# A nanobody against a RelE/ParE family toxin

The target is a bacterial toxin of the RelE/ParE family, from a type II toxin-antitoxin system.

Target sequence: MWRVVDHPDAAVEYRRLDAREAVAVDNAIAKLALLGPSLPYPHSSAVRSAEKLRELRPRGGRSITRALYRQFGEVFVVGAYGPEAQHDRKGFAKACRDAELRLNQIEE

Starting nanobody, numbered sequentially along the chain: QVQLVESGGGLVQPGGSLRLSCAASGIIGVILNMGWYRQAPGKQRELVARSLSPDNLEYADSVKGRFTISRDNDKSTVYLQMNSLKPEDTAVYYCNIRNLDYRIGLVVQSWGQGTQVTVSS

The structures and effects described here are a model's predictions, plausible but not verified by measurement.

## CDR3 and the region around the target's Asp6

The first trial is N33D+G105V+L106V+V107Y. In the binder's CDR3, Leu106 packs against the target's Val5, Asp6 and Val77, while Val107 touches Ala11 and forms a backbone-to-backbone hydrogen bond with Asp6. Gly105 grazes the target's Pro8, and Asn33 in CDR1 grazes Tyr14 and Arg15. Predicted binding suffers badly, and no reliable pose emerges. Crowding near the backbone bond is one possible cause.

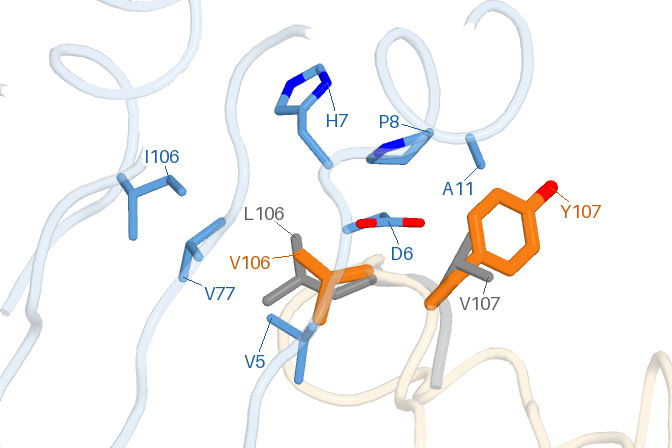
V107Y and L106V near the target's Val5, Asp6 and Ala11, with old side chains gray, new ones orange and target residues blue. Throughout, dashed lines are the polar contacts of just the one model drawn; only those that persist from model to model count as bonds in the text.

R98L+Q109P changes two CDR3 residues. Arg98 forms salt bridges with the target's Asp6 and Asp26 and lies against Tyr14, while Gln109 brushes Tyr14, Asp26 and Ile29. This variant's modelled hold on the target is far weaker, with no dependable placement. Leucine cannot offset the acidic charges, and proline may distort the loop.

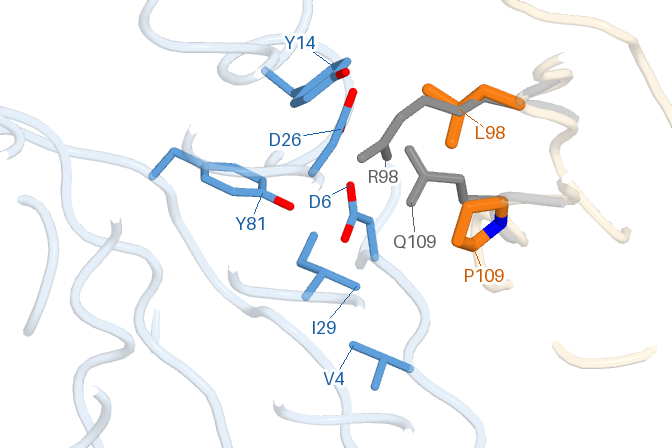
R98L and Q109P, laid onto the earlier pose, near the target's Asp6, Tyr14 and Asp26.

L52W+R98W replaces the same arginine along with CDR2's Leu52, whose backbone hydrogen-bonds to the target's Arg15. The pair is likely a major setback. The model finds no convincing complex, perhaps because the large indole rings do not fit.

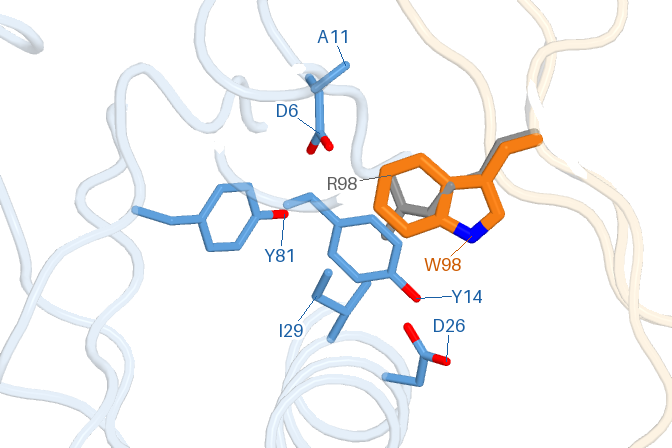
R98W, laid onto the earlier pose, near the target's Asp6, Tyr14 and Asp26.

L106M alters only the leucine resting on the target's Val5, Asp6 and Val77. It improves predicted binding and gives a new best design so far. Methionine keeps those contacts and also reaches the target's Ile106, so its longer, flexible side chain probably covers this nonpolar patch more fully.

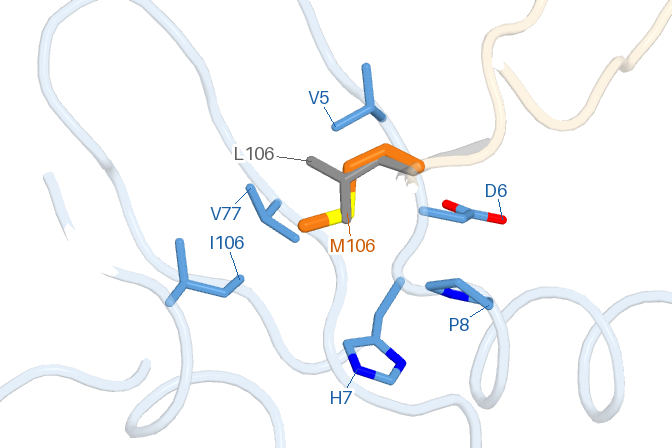
L106M near the target's Val5, Val77 and Ile106.

## CDR2 and the target's Arg15 to Ala19

In N33D+R50K+I104L+G105T, the binder gives up Asn33, now resting on the target's Arg15, and CDR2's Arg50, which hydrogen-bonds to the backbone of Leu17. Ile104 and Gly105 only skim the target's Arg3 and Pro8, respectively. Computed binding falls sharply and the pose becomes uncertain. Losing the arginine's bond may contribute, but the swaps cannot be separated.

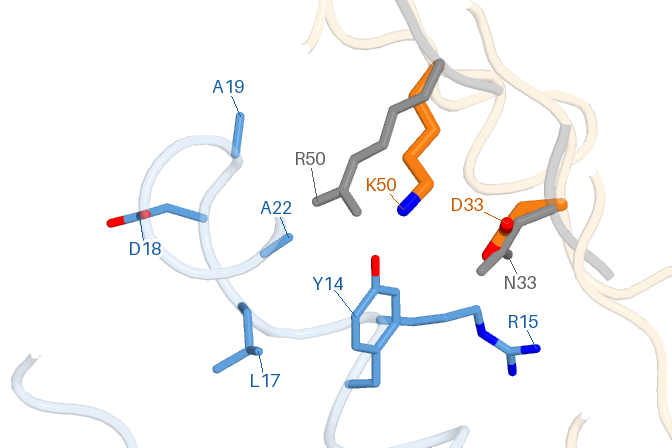
R50K and N33D, laid onto the earlier pose, near the target's Arg15 and Leu17.

L52K+E58R changes CDR2 residues in light contact with the target's Arg15 and Ala19, respectively. The variant is expected to bind far more weakly than the best design so far, and has no settled pose. Both swaps add positive charge near the target's Arg15, Arg16 and Arg20, which suggests repulsion.

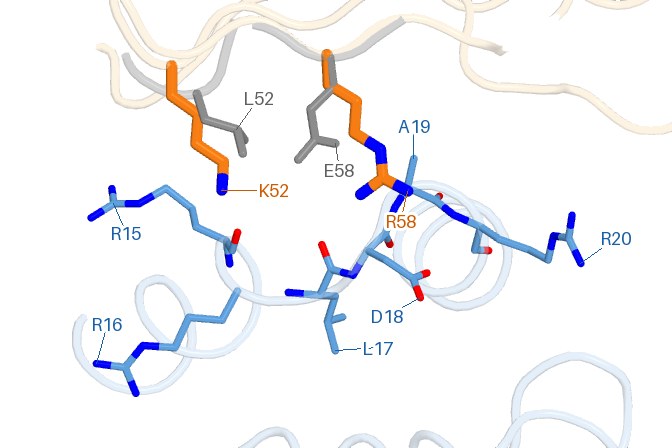
L52K and E58R, laid onto the earlier pose, near the target's Arg15, Ala19 and Arg20.

## The target's strands

N33L+L100Y+M106L+V108E replaces the binder's Asn33 on the target's Arg15 and its Met106 on the nonpolar patch. In CDR3, Leu100 grazes the target's Pro8, and Val108 grazes Arg3 and Val5. The set is likely a wash and is not kept. The binder's Leu33 packs against Tyr14 and Arg15, Tyr100 meets Pro8, and Glu108 forms a salt bridge with Arg3. However, Leu106 falls short of the target's Ile106, so gains and losses may cancel.

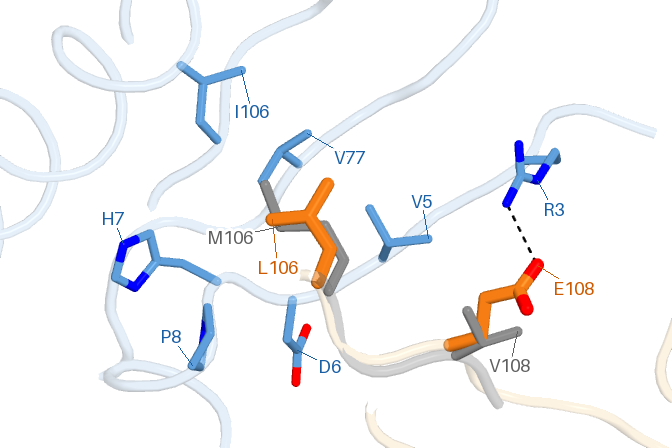
M106L and V108E near the target's Arg3, Val5 and Ile106.

R50W+M106T+V107L+V108N alters the binder's contacts with the target's Leu17 backbone, nonpolar patch, Asp6 and Ala11, and Arg3 and Val5, respectively. It greatly weakens modelled binding, leaving no trustworthy pose. Tryptophan may be unable to replace the arginine's hydrogen bond, and threonine is probably too short and polar for the patch.

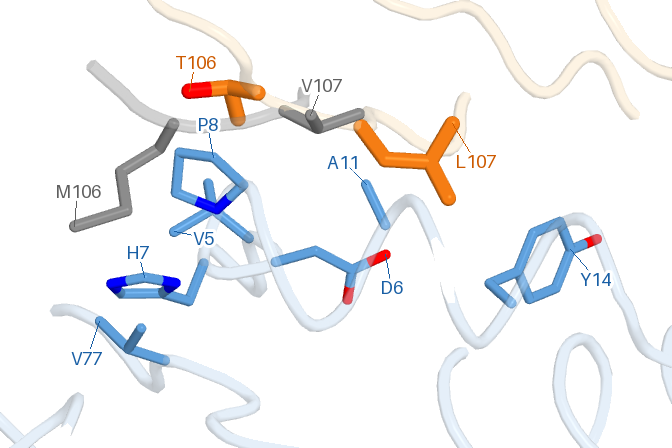
M106T and V107L near the target's Val5, Asp6, Ala11 and Val77.

M106Q alone replaces the methionine lying across the target's Val5, Asp6, Val77 and Ile106. Predicted binding is hurt severely, and the binder finds no stable placement. Glutamine is similar in length, so polarity is the likely problem: its amide would give up water to sit against hydrocarbon side chains.

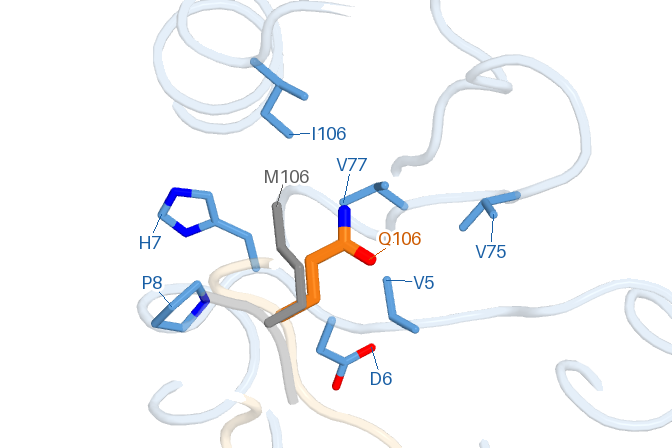
M106Q, laid onto the earlier pose, near the target's Val5, Val77 and Ile106.

## Around the target's Tyr14 and Arg15

N56R+L100Y changes CDR2's Asn56, which has no steady contact, and Leu100, which grazes the target's Pro8. This variant's modelled grip is stronger, and it becomes the best design so far. The binder's Arg56 hydrogen-bonds to the backbone of Arg15, and the backbone of its Leu32 also bonds to that target residue. Tyr100 still only grazes Pro8. The new bonds offer a plausible explanation, though neither swap is tried alone.

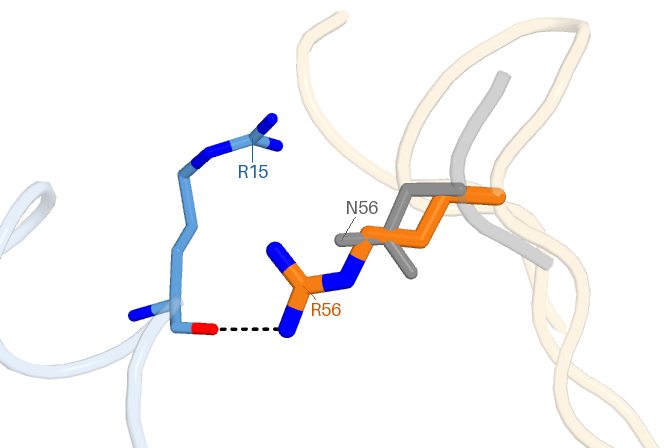
N56R beside the target's Arg15.

N33Q+L52Y+R98E+M106Y replaces the binder's Asn33 and Leu52, both now hydrogen-bonded to the target's Arg15, along with Arg98 between the aspartates and Met106 on the patch. It is likely a serious setback, with no credible pose. Among several possible causes, glutamate at binder position 98 would repel the target's Asp6 and Asp26.

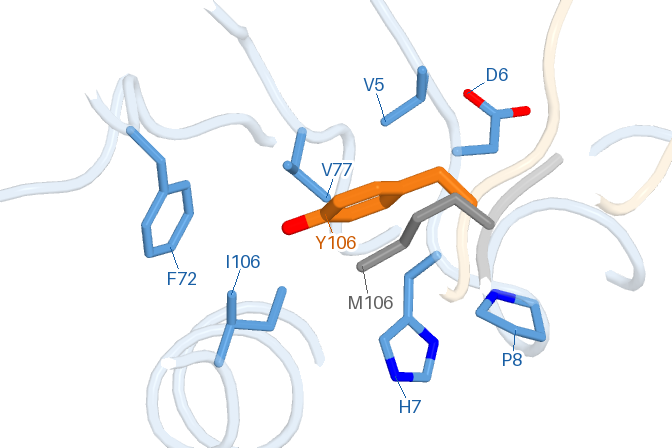
M106Y, laid onto the earlier pose, near the target's Val5, Val77 and Ile106.

R50K alone shortens the side chain that bonds to the target's Leu17 backbone. It weakens predicted binding and is dropped. Lysine instead packs against the target's Tyr14 and forms a salt bridge with Asp26, while the binder's Arg56 takes over the Leu17 bond. The binder's Leu32 and Asn33 lose their bonds to Arg15, and Ala19 passes from its Leu47 to its Glu58. Charge alone apparently cannot replace arginine's reach and hydrogen-bonding geometry.

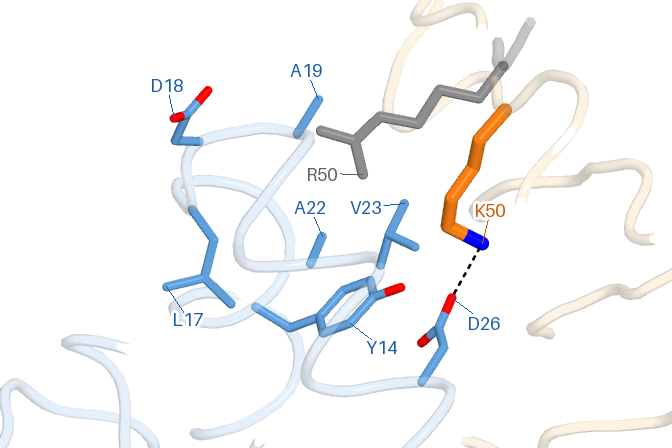
R50K near the target's Tyr14, Leu17 and Asp26.

N33L+R98H+V108T+Q109H removes the binder's Asn33 bond to Arg15 and replaces Arg98, with its salt bridges and Tyr14 contact. Val108 lightly touches the target's Arg3 and Val5, and Gln109 brushes Asp26 and Ile29. Computed binding improves, and all four swaps enter the best design so far. The binder's Leu33 and His98 both pack against Tyr14, His109 hydrogen-bonds to Asp6, and Trp111 settles on Asp26. Thr108 remains peripheral, and the binder's Leu32 and Leu52 now meet Arg15 through packing instead of backbone bonds. Covering the tyrosine while giving Asp6 a new partner may outweigh the lost salt bridges.

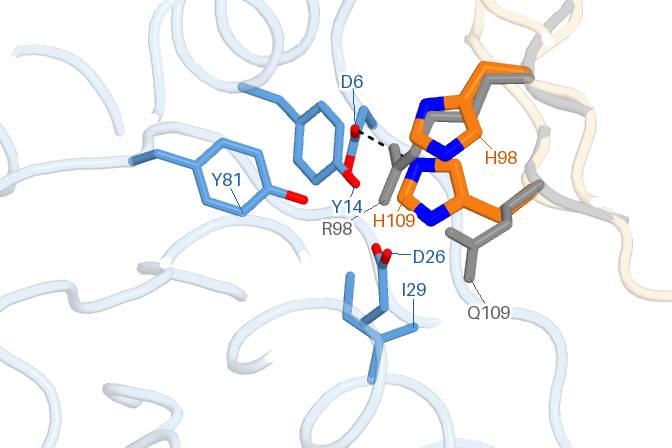
R98H and Q109H near the target's Asp6, Tyr14 and Asp26.

R56I+L57P+H98R+H109E replaces the binder's Arg56 on the Arg15 backbone, His98 on Tyr14 and His109 on Asp6, plus Leu57, which has no steady contact. The predicted association is far weaker and lacks a reliable pose. Isoleucine's side chain cannot hydrogen-bond, proline may bend CDR2, and glutamate probably repels the target's Asp6.

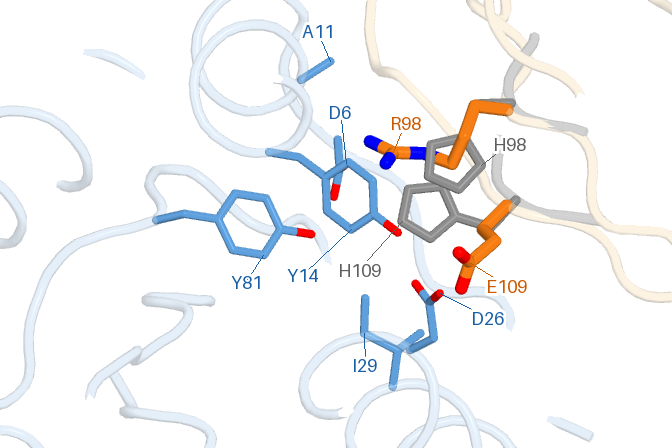
H98R and H109E, laid onto the earlier pose, near the target's Asp6, Tyr14 and Asp26.

L33D+H98R+R103D+T108V changes both binder residues packed against the target's Tyr14. CDR3's Arg103 has no lasting contact, and Thr108 skims the target's Arg3 and Val5. The combination is likely a large setback. The binder's Arg98 keeps the Tyr14 contact and regains a salt bridge with Asp6, but neither new aspartate engages the target, and its Leu32 leaves Arg15. New framework contacts with the target's Val23 and Asn27 do not appear to compensate. Losing the leucine's cover over Tyr14 may be part of the cost.

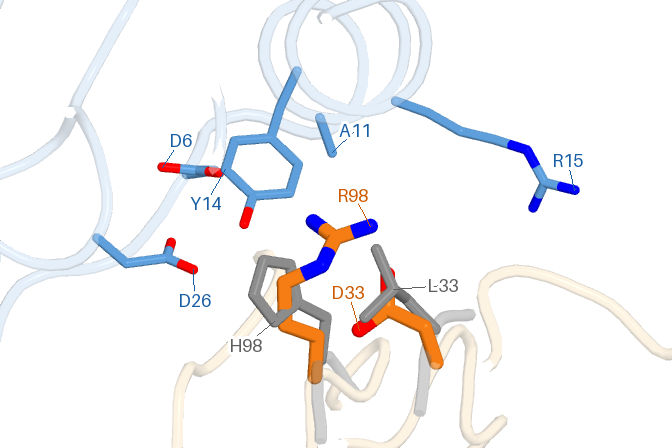
H98R and L33D near the target's Asp6, Tyr14 and Arg15.

## The nonpolar patch and the CDR2 contacts

M106F replaces the methionine now packed against the target's Val5, Val77 and Ile106. It has essentially no effect on predicted binding, and methionine stays. Phenylalanine keeps those contacts and adds the target's Asp6 and His7. The patch seems to accept either large nonpolar side chain, with no evident reward for the extra contact.

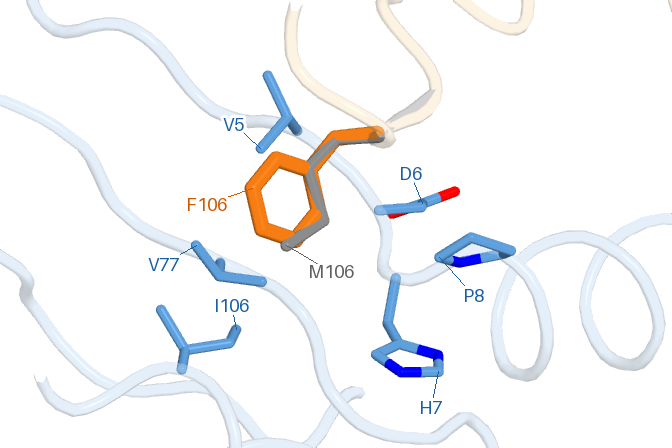
M106F near the target's Val5, His7, Val77 and Ile106.

L32P+L52Y+E58N+H109N changes the binder's two leucines on the target's Arg15, its Glu58 grazing Ala19, and its His109 bonded to Asp6. Modelled binding is hurt badly. Pro32 and Tyr52 only brush Arg15, Asn58 still grazes Ala19, and Asn109 loses Asp6. The binder's Arg50 shifts from Leu17 to Tyr14 and Asp26, and its Trp111 leaves Asp26. Several contacts loosen together, which probably explains the decline.

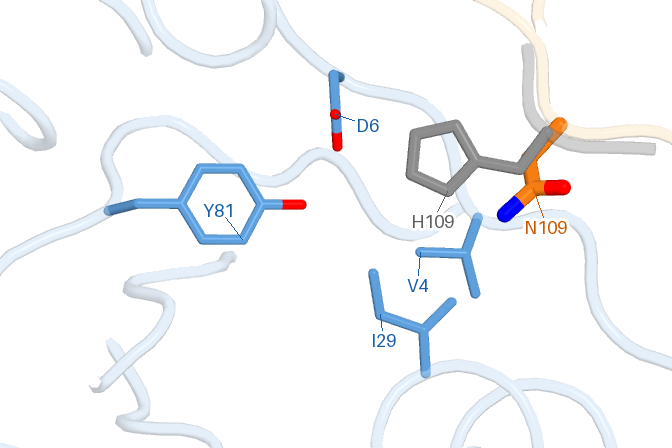
H109N near the target's Val4, Asp6 and Ile29.

R50F alone replaces the arginine bonded to the target's Leu17 backbone. The expected hold on the target is far weaker than in the best design so far. Phenylalanine makes no steady contact, and the binder's Leu32 loses Arg15. As with lysine, the change spreads to CDR1, suggesting that the arginine helps position the neighbouring contacts.

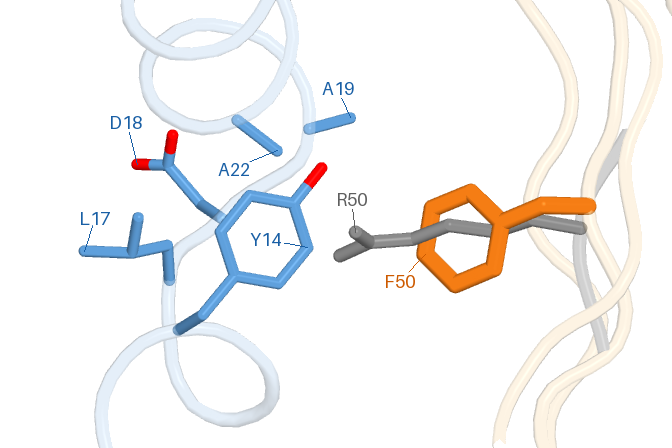
R50F near the target's Tyr14, Leu17 and Ala19.

## What the target wants from a binder

The best design overall carries N33L+N56R+R98H+L100Y+L106M+V108T+Q109H. It has a confidently modelled interface and is predicted to bind far better than the starting nanobody.

Final sequence: QVQLVESGGGLVQPGGSLRLSCAASGIIGVILLMGWYRQAPGKQRELVARSLSPDRLEYADSVKGRFTISRDNDKSTVYLQMNSLKPEDTAVYYCNIHNYDYRIGMVTHSWGQGTQVTVSS

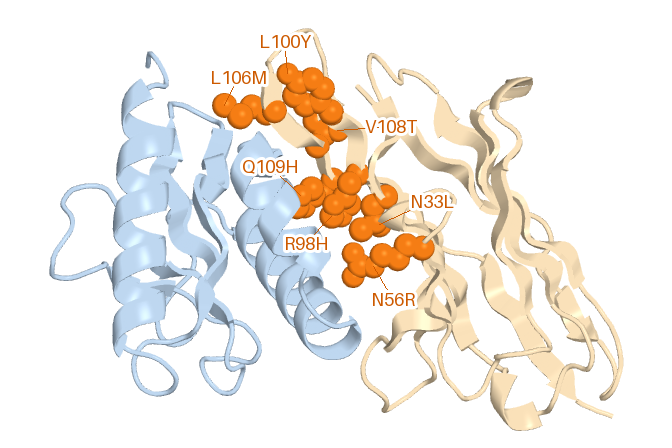
The final complex, with the target pale blue, the binder pale orange and side chains that differ from the start as orange spheres.

The single swaps give the firmest guidance. At binder position 106, the predictions favor methionine or phenylalanine, large nonpolar side chains that span the target's Val5, Val77 and Ile106. At binder position 50, they favor arginine, which bonds to the target's Leu17 backbone.

Other preferences are inferred from combined swaps. The predictions favor leucine at binder position 33 and histidine at 98 against the target's Tyr14, with histidine at 109 bonding to Asp6. They also favor arginine at 56 for the target's Arg15 backbone, while the binder's Tyr100 rests on Pro8. Several original binder residues complete the interface: Val107 pairs its backbone with Asp6, Leu32 and Leu52 pack against Arg15, and the framework's Tyr37, Leu47 and Trp111 cover Val23, Ala19 and Asp26, respectively.

The predictions most clearly disfavor glutamine at binder position 106 and lysine or phenylalanine at 50. More tentatively, they argue against aspartate at 33, acidic side chains facing the target's Asp6 and Asp26, and aromatic or lysine replacements for the binder's Leu52. A new salt bridge is not enough by itself, since several variants gain one without any rise in predicted binding.